# Fitting an antibody to Vibrio cholerae pyrimidine/purine nucleoside phosphorylase

The surface this antibody Fv covers on pyrimidine/purine nucleoside phosphorylase from Vibrio cholerae serotype O1 is made of strands and adjoining loops. It mixes aromatic rings, charged side chains and accessible backbone.

Target sequence: MIKENVYFDGNVKSLGFSQQDGESTVGVMAPGQYTFGTGAPERMTVVKGALTIKRVTDADWVTFTAGEAFEVAGNSSFDLQVEVATAYLCEFLPA

Starting design: VH: QVQLVQSGAEVKKPGASVKVSCKASGYTFTRYTIHWVRQAPGQGLEWMGYIDLRHMYKKYNEKFKGKATMTSDTSASTAYMELSSLRSDDTAVYYCARDPIYSYGMDYWGQGTTVTVSS VL: DIVMTQSPSTLSASVGDRVTITCKASQSVDDYFAWYQQKPGKAPKLLISDATTLQSGVPSRFSGSGSGTEFTLTISSLQPDDFATYFCQQHSGDTVTFGQGTKLEIK

Co-folded model of the target and the binder:
């Protein structure tokens, strides 16, 4: 079954799924500012739009556009600034 | 096999605090959500909130905001729920339950922790 | 808030009977819905996920139906092991609500 996961009063929604190698989500973020924590390490790929992010270890904000990806360490967090509705893939990586 | 093992029963006086633990095994802790659900004696199930361990996102039932605090220790695969300012009507069995990201339903439950608040 | 109302509150039946338990939502919850069985002194057990999906290890005499605002749990031929309390649950959006429960008793 495909499950809809809802965050931030509905401003971020994702569809969760699993494959043999792990779990992933495909989601959309409405324009806004968000902070996500991480349990496991993650790879985020922008599908359409842009994510401007700052991880705990980043000196400055970095923008990723469609086709680009970034990783966030487990047990960490990152801040996001989203100017236009943006679609993404989130892959949960082995620790 | 998936297991959620909760800490033992607690007897508390009004005004005290209690912290219930829920240790997970048999699956990747940081890929699921943990719900907390309570059941007063002879009553139904009451949802208290969840912690999504993928994104460290918490959502509380409004009734329990300021009363309950949900936390986790990912290195120990353990979720915690702390209740403050206990009252006699907080006497209940408290359950943790796992919720997958790909289906609707809490598929594995802890055995429950009885908290008794003596008046 | 979404209120889940189960009926009946108590149901008396005999082994071999076909029984139905209903759950009504105060607004649409689509199929974001589950059924649980609970025996005295035990944690709830998931029977039906996603309104209609039977969980592994649950006997095929259990079935779920419905979507939106009205859901039904059916036991086609009651067995002694089925006398328990049954709860419905919705998870539309980011909050969860349980129904008040239906106690299924032996007649």
């Amino acid at each position: 079954m495909i499950k809809e996961n809802v965050y931030f009063d509905g401003n971020v929604k994702s569809l969760g799924f699993s494959q043999q190698d792990g779990e992933s989500t495909v989601g959309v973020m409405a324009p806004g500012q968000y902070t996500f924590g991480t349990g496991a390490p993650e790879r985020m790929t922008v599908v359409k739009g842009a994510l401007t992010i700052k991880r705990v270890t980043d000196a400055d904000w970095v923008t990723f556009t469609a086709g680009e990806a970034f990783e966030v360490a487990g047990n960490s967090s990152f801040d996001l600034q989203v100017e236009v509705a943006t679609a993404y893939l989130c892959e949960f990586l082995p620790a | 096999q998936v297991q959620l093992v909760q800490s033992g029963a607690e007897v508390k006086k009004p005004g005290a605090s209690v912290k219930v633990s829920c240790k997970a095994s048999g699956y990747t802790f940081t890929r699921y959500t943990i719900h907390w659900v309570r059941q007063a004696p002879g009553q139904g199930l009451e949802w208290m909130g969840y912690i999504d361990l993928r994104h460290m996102y918490k959502k509380y039932n409004e009734k329990f905001k300021g009363k309950a605090t949900m936390t986790s220790d990912t290195s120990a695969s353990t979720a915690y729920m702390e209740l403050s300012s206990l009252r006699s009507d907080d006497t209940a069995v408290y359950y943790c339950a796992r919720d997958p990201i790909y289906s609707y339903g809490m598929d594995y439950w802890g055995q429950g922790t009885t908290v008794t608040v003596s008046s | 808030d979404i209120v889940m109302t189960q009926s009946p509150s108590t149901l008396s039946a005999s082994v071999g009977d076909r029984v139905t338990i209903t759950c009504k939502a105060s607004q649409s919850v689509d199929d974001y819905f589950a059924w649980y069985q609970q025996k005295p002194g035990k944690a709830p057990k998931l029977l039906i996920s996603d309104a209609t999906t039977l969980q592994s290890g649950v006997p095929s005499r259990f079935s779920g139906s419905g979507s939106g605002t009205e859901f039904t749990l059916t036991i086609s031929s009651l067995q002694p092991d089925d006398f328990a309390t049954y709860f419905c649950q919705q998870h539309s959006g980011d909050t969860v609500t349980f129904g008040q429960g239906t106690k299924l008793e032996i007649k």

HC and LC mark the binder's heavy and light chains, and residues without either label belong to the target. Numbering is sequential along each chain. All structures here are modelled, and the effects on binding are estimates that no experiment has tested. Each mutant is built on and compared with the working design, the best so far.

## Mutant 1: HC Ile101Leu + LC Tyr32Asp

What follows from shifting a side-chain branch in CDR-H3 and making a CDR-L1 residue acidic?

Prediction: The mutant comes out behind. HC Ile101 rests against Gly16 and Glu23, whereas leucine only grazes Glu23, and LC Asp32 loses tyrosine's faint contact with Glu4. Despite gains elsewhere, the salt bridges from HC Arg31 to Glu23 and HC Asp99 to Lys3 disappear, which may explain the setback.

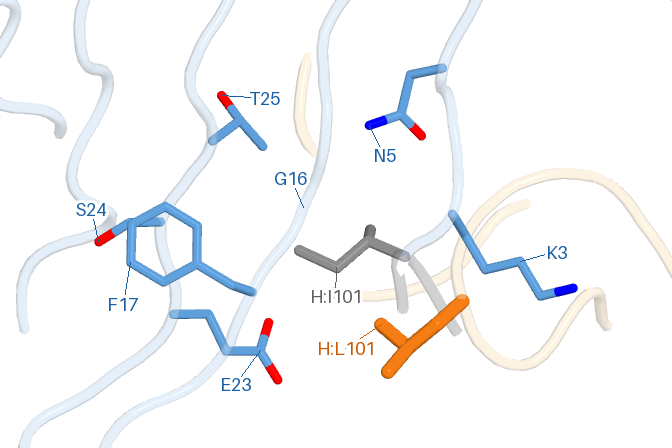
HC Ile101Leu, with the old side chain gray, the new one orange, and target residues including Gly16 and Glu23 blue. Dashes in these pictures mark polar contacts in a single prediction; the text follows the consensus of the predictions, so the two can differ.

## Mutant 2: HC Met56Leu + HC Asp99Trp

How does leucine in CDR-H2 fare alongside a bulky ring in CDR-H3?

Prediction: The modelled interface deteriorates. HC Leu56 keeps methionine's contacts with Gly37 and Thr38. HC Trp99 lies against Lys3 but cannot pair with its charge as aspartate does, and HC Arg31 loses its bridge to Glu23. Lost charge pairing is the likelier cause.

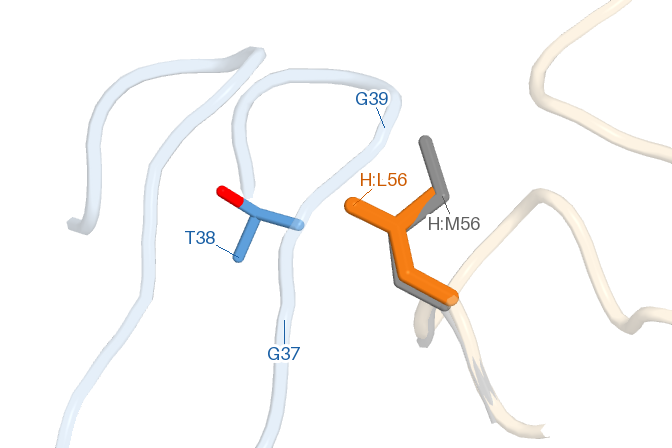
HC Met56Leu beside target Gly37, Thr38 and Gly39.

## Mutant 3: HC His55Lys + LC Ser92Ala + LC Asp94Asn

What happens when CDR-H2 gains a positive charge while CDR-L3 sheds a hydroxyl and a negative charge?

Prediction: The mutant is about level with the working design, which stays. HC Lys55 reaches Glu42 for a salt bridge and retains histidine's contacts with Tyr7, Phe36 and Gly37, though not Phe92. LC Asn94 adds a hydrogen bond to the Val6 backbone, while LC position 92 remains unengaged. HC Arg54 loses its bond to Tyr7, so gains and losses may cancel.

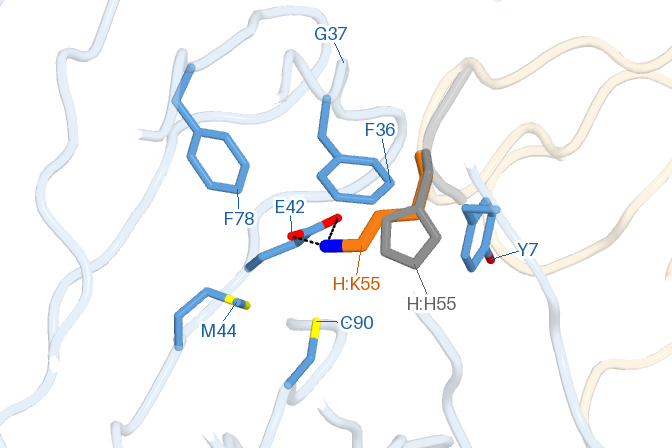
HC His55Lys among target Tyr7, Phe36 and Glu42.

## Mutant 4: HC Pro100Met + LC Gly93Asp

What comes of replacing a proline in CDR-H3 and a glycine in CDR-L3?

Prediction: This pair comes out ahead and enters the working design. HC Met100 keeps proline's backbone hydrogen bond to Lys3, and LC Asp93 gives up a faint touch on Val6. Nearby, HC Tyr102 meets Gly16 and the HC Ser103 backbone bonds to Lys3, although some other contacts lapse. Removing proline's constraint may let the loop settle differently, but neither replacement is tested alone.

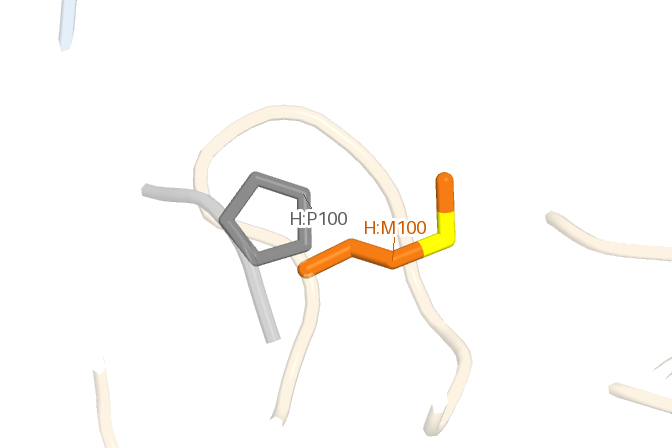
HC Pro100Met, with no target residue near enough to be drawn.

## Mutant 5: HC Met56Gln + HC Tyr104Asp + LC Asp50Val

How do more polar residues in CDR-H2 and CDR-H3 combine with valine in CDR-L2?

Prediction: The mutant falls far behind and cannot be placed reliably on the target. In the working design, HC Met56 covers Gly37 and Thr38, LC Asp50 touches Met1, and HC Tyr104 lies against Met1 and Lys3 while bonding to the Glu4 backbone. A short aspartate probably cannot do the tyrosine's job, though all three replacements may contribute.

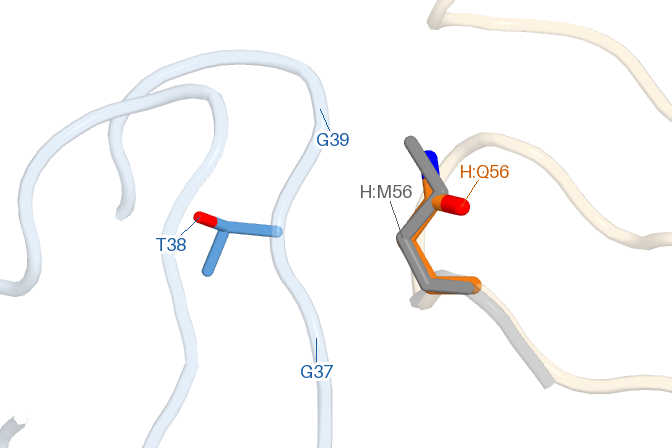
HC Met56Gln near target Gly37, Thr38 and Gly39.

## Mutant 6: HC Arg54Tyr + HC Tyr104Gln

What if CDR-H2 gains a tyrosine and CDR-H3 gives one up?

Prediction: The modelled interface deteriorates sharply, leaving the new contacts uncertain. HC Arg54 ordinarily bonds to Asn5 and Tyr7 and leans on Phe92. Tyrosine lacks its flexible reach and multiple donors, while HC Gln104 has no ring to lay against Met1 and Lys3. Either loss could be responsible.

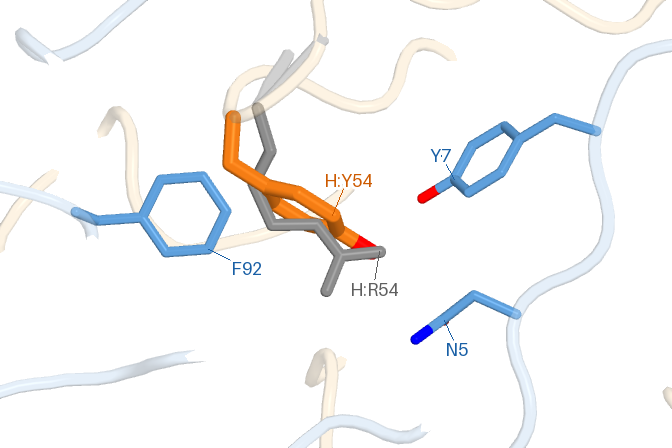
HC Arg54Tyr with target Asn5, Tyr7 and Phe92.

## Mutant 7: HC His55Ser + HC Met56His + HC Tyr57Ile

How does CDR-H2 respond to three adjacent replacements?

Prediction: The design comes out far behind, with no dependable binding geometry. Beforehand, HC His55 nestles among Tyr7, Phe36 and Phe92, HC Met56 covers Gly37 and Thr38, and HC Tyr57 meets Tyr7 and Phe8. The smaller serine and isoleucine plausibly leave this aromatic patch poorly covered.

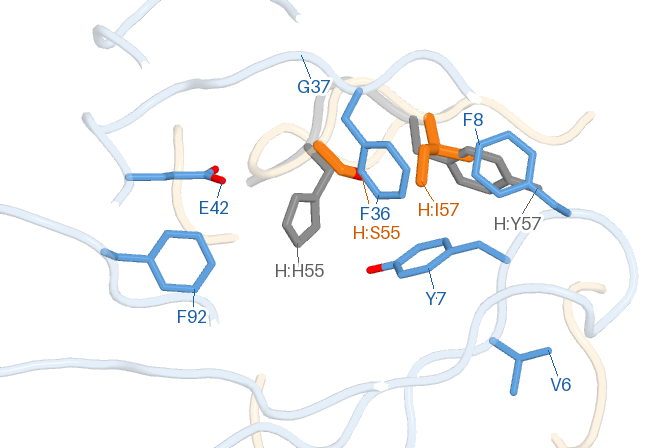
HC His55Ser + HC Tyr57Ile with target Tyr7, Phe8, Phe36 and Phe92.

## Mutant 8: HC Met56His + LC Asp94Leu

What is the effect of histidine in CDR-H2 with leucine in CDR-L3?

Prediction: Together they put the mutant behind. HC His56 keeps Gly37 but loses Thr38, suggesting that its ring follows this stretch less well than methionine. LC Leu94 still touches Val6 and adds Asp9, an awkward partner for a hydrocarbon. HC Arg54 also trades its bonds to Asn5 and Tyr7 for links to Glu23 and Gly39.

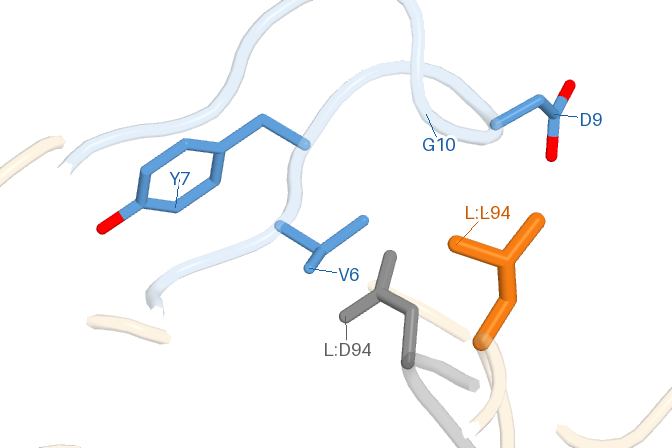
LC Asp94Leu near target Val6 and Asp9.

## Mutant 9: HC Arg54Tyr + HC Tyr104Arg + LC Asp50Leu

What happens when an arginine and a tyrosine trade places and CDR-L2 takes a leucine?

Prediction: A large deterioration follows, and the model finds no trustworthy arrangement. The replacements remove the side chain that bonds to Asn5 and Tyr7, along with both that touch Met1. HC Arg104 could repel Lys3, but acidic and neutral replacements there also accompany steep declines, so the missing tyrosine is the more consistent explanation at that position.

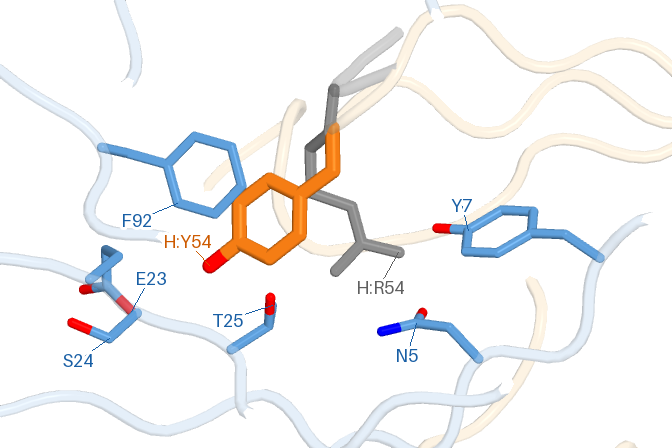
HC Arg54Tyr among target Asn5, Tyr7, Glu23 and Phe92.

## Mutant 10: HC Thr30Val + HC Arg31Trp + LC Asp50Phe

How do more hydrophobic side chains fare in CDR-H1 and CDR-L2?

Prediction: They come out behind. HC Val30 adds Ala40 to the Gly39 contact, HC Trp31 lies against Glu23 and Phe92 without arginine's salt bridge, and LC Phe50 touches Met1 as aspartate does. Hydrogen bonds from HC Thr74 to Asn75 and HC Ser103 to Lys3 vanish. The extra packing apparently does not repay the polar losses.

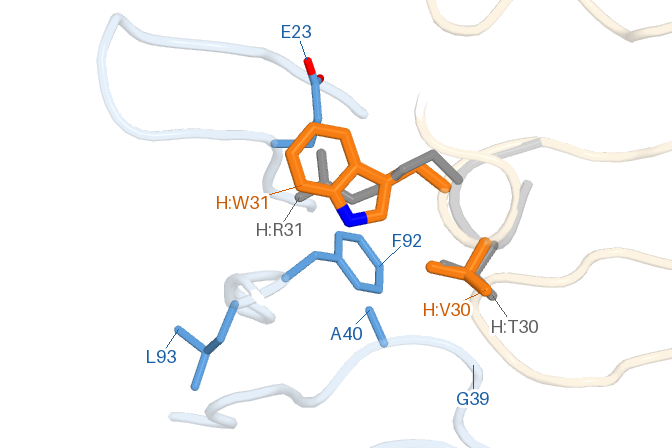
HC Thr30Val + HC Arg31Trp beside target Glu23, Gly39, Ala40 and Phe92.

## Mutant 11: HC Arg54Asn + HC Met100Tyr + HC Tyr102Leu

What results from asparagine in CDR-H2 and a relocated ring in CDR-H3?

Prediction: The mutant drops far behind, and its placement is too uncertain to interpret. HC Asn54 may be too short to reach Asn5 and Tyr7, and HC Leu102 lacks the ring that covers Gly16 and Phe17. HC Met100 bonds to Lys3 through its backbone, so that contact says little about tyrosine there.

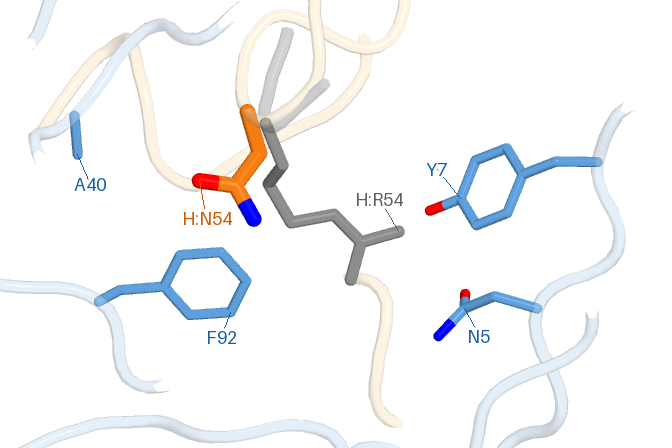
HC Arg54Asn with target Asn5, Tyr7, Ala40 and Phe92.

## Mutant 12: HC His55Lys + LC His91Gln

What happens when histidines in CDR-H2 and CDR-L3 become lysine and glutamine?

Prediction: The modelled interface improves, and both replacements are carried forward. HC Lys55 gives up Phe92 but keeps Tyr7, Phe36 and the backbone bond to Gly37, and adds a salt bridge to Glu42. A hydrocarbon stem with a charged tip seems suited to rings bordered by an acid. LC Gln91 newly brushes Lys3. Mutant 3 forms the same bridge without a net gain, so lysine cannot take sole credit.

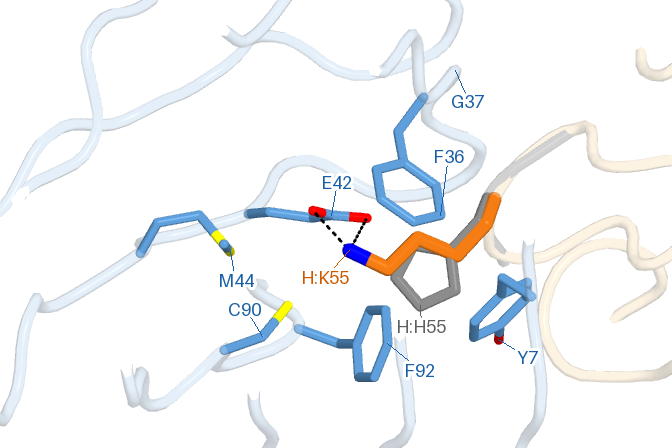
HC His55Lys with target Tyr7, Phe36, Gly37 and Glu42.

## Mutant 13: HC Tyr102Asp + LC Asp94Val

What follows from adding an acid to CDR-H3 and removing one from CDR-L3?

Prediction: This mutant lands behind. HC Tyr102 spans Gly16, Phe17 and Ser18 and bonds to Glu23, whereas aspartate merely skims Met1 and Lys3. LC Val94 loses steady contact with Val6. LC Asp93 picks up Val6 and bridges to Lys13, but also approaches the like-charged Glu4. Uncovering the strand beneath the tyrosine is a likely cost.

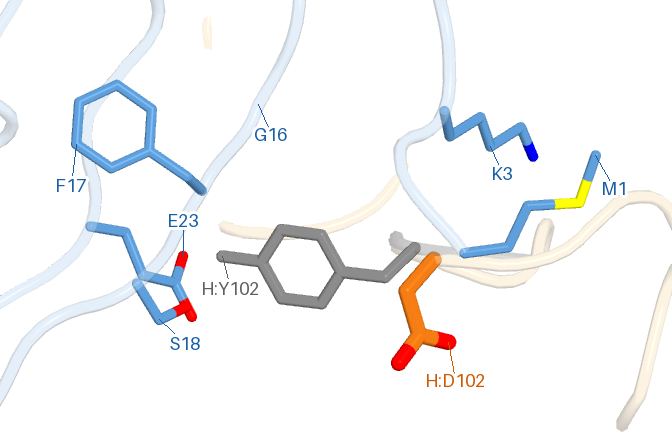
HC Tyr102Asp near target Gly16, Phe17, Ser18 and Glu23.

## Mutant 14: HC Arg54His + HC Asp99Trp + HC Met100Asp

How does histidine in CDR-H2 combine with tryptophan and a shifted acid in CDR-H3?

Prediction: The modelled interface deteriorates severely, and no credible complex emerges. Histidine may not reproduce the reach of HC Arg54 to Asn5 and Phe92, and HC Trp99 removes the charge partner of Lys3. Nothing suggests that the acid at HC position 100 can stand in.

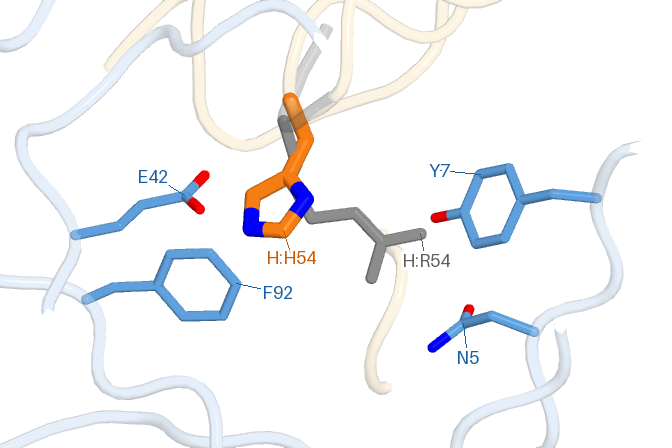
HC Arg54His with target Asn5, Tyr7, Glu42 and Phe92.

## Mutant 15: HC Arg31Asn + HC Ile101Asn

What does asparagine do in both CDR-H1 and CDR-H3?

Prediction: The mutant edges slightly ahead and becomes the working design. HC Asn31 gives up arginine's salt bridge to Glu23 and finds no lasting partner. HC Asn101 only grazes Lys3, where isoleucine grazes Glu23 as well. These contacts do not explain the small gain.

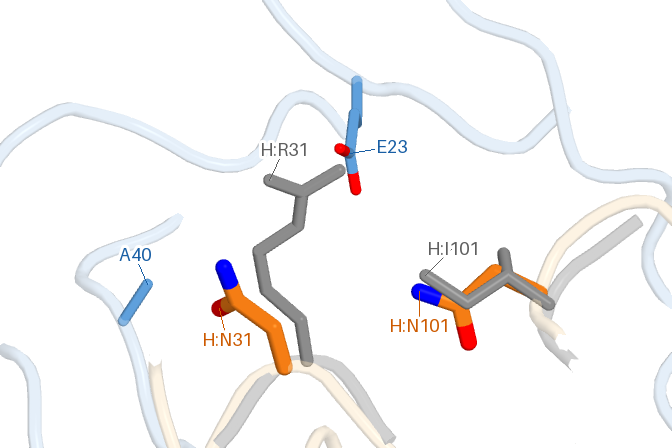
HC Arg31Asn + HC Ile101Asn with target Glu23 and Ala40.

## Mutant 16: HC Tyr102Thr + HC Tyr104Lys + LC Asp94Trp

What if two CDR-H3 tyrosines are replaced while CDR-L3 gains a tryptophan?

Prediction: The result is far behind, with the binder's position unresolved. HC Tyr102 otherwise covers Gly16 through Ser18 and Glu23, and HC Tyr104 engages Lys3 and the Glu4 backbone. Removing both rings probably undermines the loop's hold, and LC Trp94 may also be too bulky beside Val6.

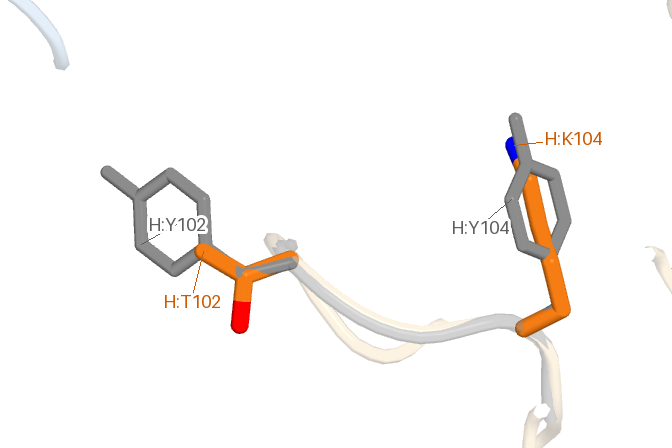
HC Tyr102Thr + HC Tyr104Lys, with the old binder laid onto the new pose and no target residue near enough to be drawn.

## Mutant 17: HC Asn31Arg + HC Met56Leu

How does restoring the CDR-H1 arginine work with leucine in CDR-H2?

Prediction: The standing is essentially unchanged, and neither replacement is kept. Unlike asparagine, HC Arg31 reaches the target, bonding to the Phe92 and Leu93 backbones. HC Leu56 extends methionine's Gly37 contact to Thr38 and Gly39, while HC Tyr102 slips off Ser18. Added contacts need not strengthen predicted binding.

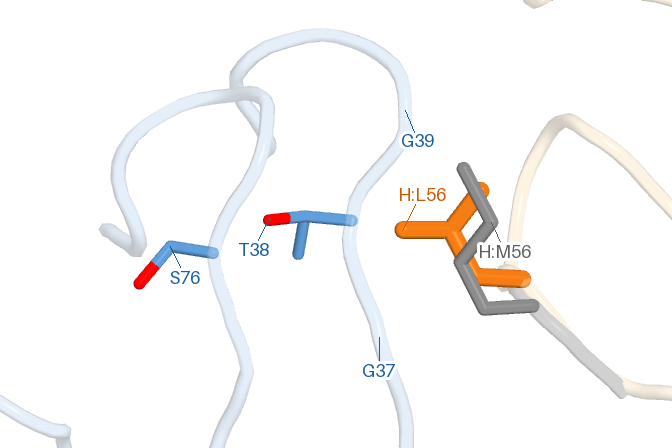
HC Met56Leu with target Gly37, Thr38, Gly39 and Ser76.

## Mutant 18: HC Asn31Arg + HC Asn101Leu

How does the same arginine work with leucine in CDR-H3?

Prediction: The mutant roughly ties, so the working design stays. HC Arg31 gains a contact with Phe92, and HC Leu101 adds only a faint touch on Glu23. HC Arg54 regains its bond to Tyr7 as HC Tyr102 loses its bond to Glu23, shifts that may offset each other.

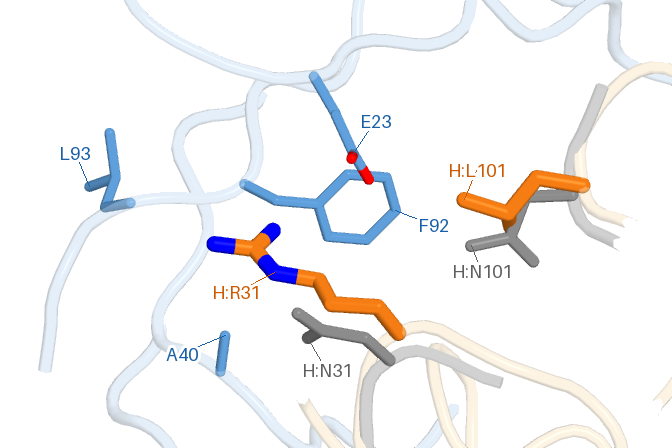
HC Asn31Arg + HC Asn101Leu near target Glu23, Phe92 and Leu93.

## Mutant 19: HC Asn31Arg + HC Met56Leu + HC Met106Leu

What happens when that arginine accompanies leucines in both CDR-H2 and CDR-H3?

Prediction: The modelled interface improves, and all three replacements are kept. HC Arg31 meets Phe92 and bonds to the Leu93 backbone, and HC Leu56 again spans Gly37 through Gly39. HC Tyr102 gains a backbone bond to Met1, while HC Lys59 loses its bridge to Asp9. Only HC Met106Leu separates this mutant from mutant 17, so it appears to tip the balance. Neither residue at that position steadily touches the target, which suggests an indirect effect on loop shape.

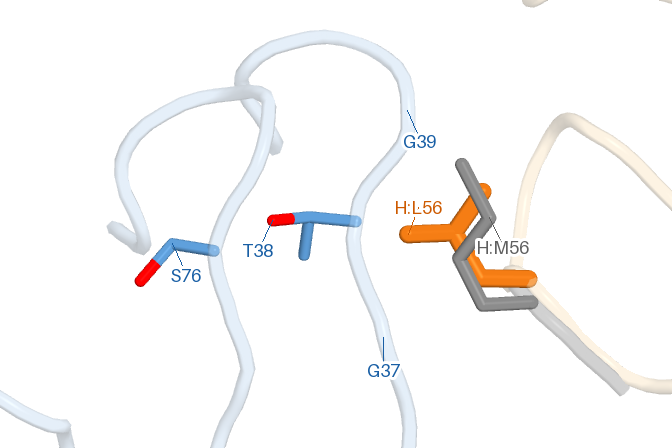
HC Met56Leu alongside target Gly37, Thr38, Gly39 and Ser76.

## The design and its target

Mutant 19 is the best overall and comes out far ahead of the starting design in the prediction. It carries HC His55Lys + HC Met56Leu + HC Pro100Met + HC Ile101Asn + HC Met106Leu + LC His91Gln + LC Gly93Asp.

Final design: VH: QVQLVQSGAEVKKPGASVKVSCKASGYTFTRYTIHWVRQAPGQGLEWMGYIDLRKLYKKYNEKFKGKATMTSDTSASTAYMELSSLRSDDTAVYYCARDMNYSYGLDYWGQGTTVTVSS VL: DIVMTQSPSTLSASVGDRVTITCKASQSVDDYFAWYQQKPGKAPKLLISDATTLQSGVPSRFSGSGSGTEFTLTISSLQPDDFATYFCQQQSDDTVTFGQGTKLEIK

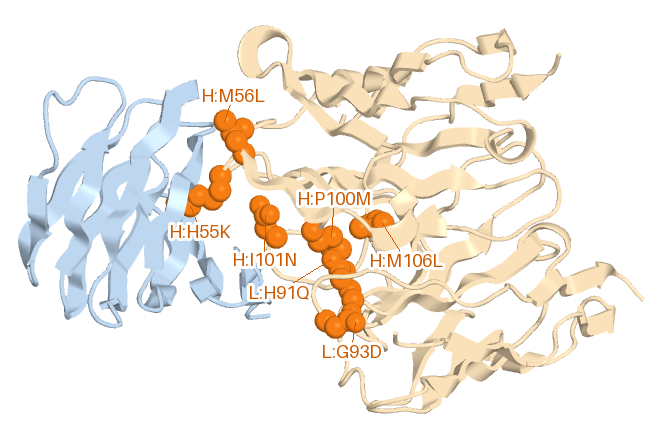
The whole final complex, with the target pale blue, the binder pale orange and side chains that differ from the start as orange spheres.

The predictions favor an interface carried by two heavy-chain loops. In CDR-H2, they favor the long hydrogen-bond donor HC Arg54 near Asn5, HC Asp52 and HC Tyr57 against Tyr7, and HC Lys55 reaching past the aromatic rings to Glu42. Methionine or leucine suits HC position 56 beside Gly37. In CDR-H3, they favor the acid HC Asp99 opposite Lys3, the ring of HC Tyr102 over Gly16 through Ser18, and HC Tyr104 against Met1 and Lys3. Residues that may shape this loop, such as HC Leu106, also deserve attention.

The predictions argue against trading polar bonds for hydrophobic bulk, and above all against replacing HC Arg54 or HC Tyr104. Every mutant lacking either falls far behind, although each carries other replacements too.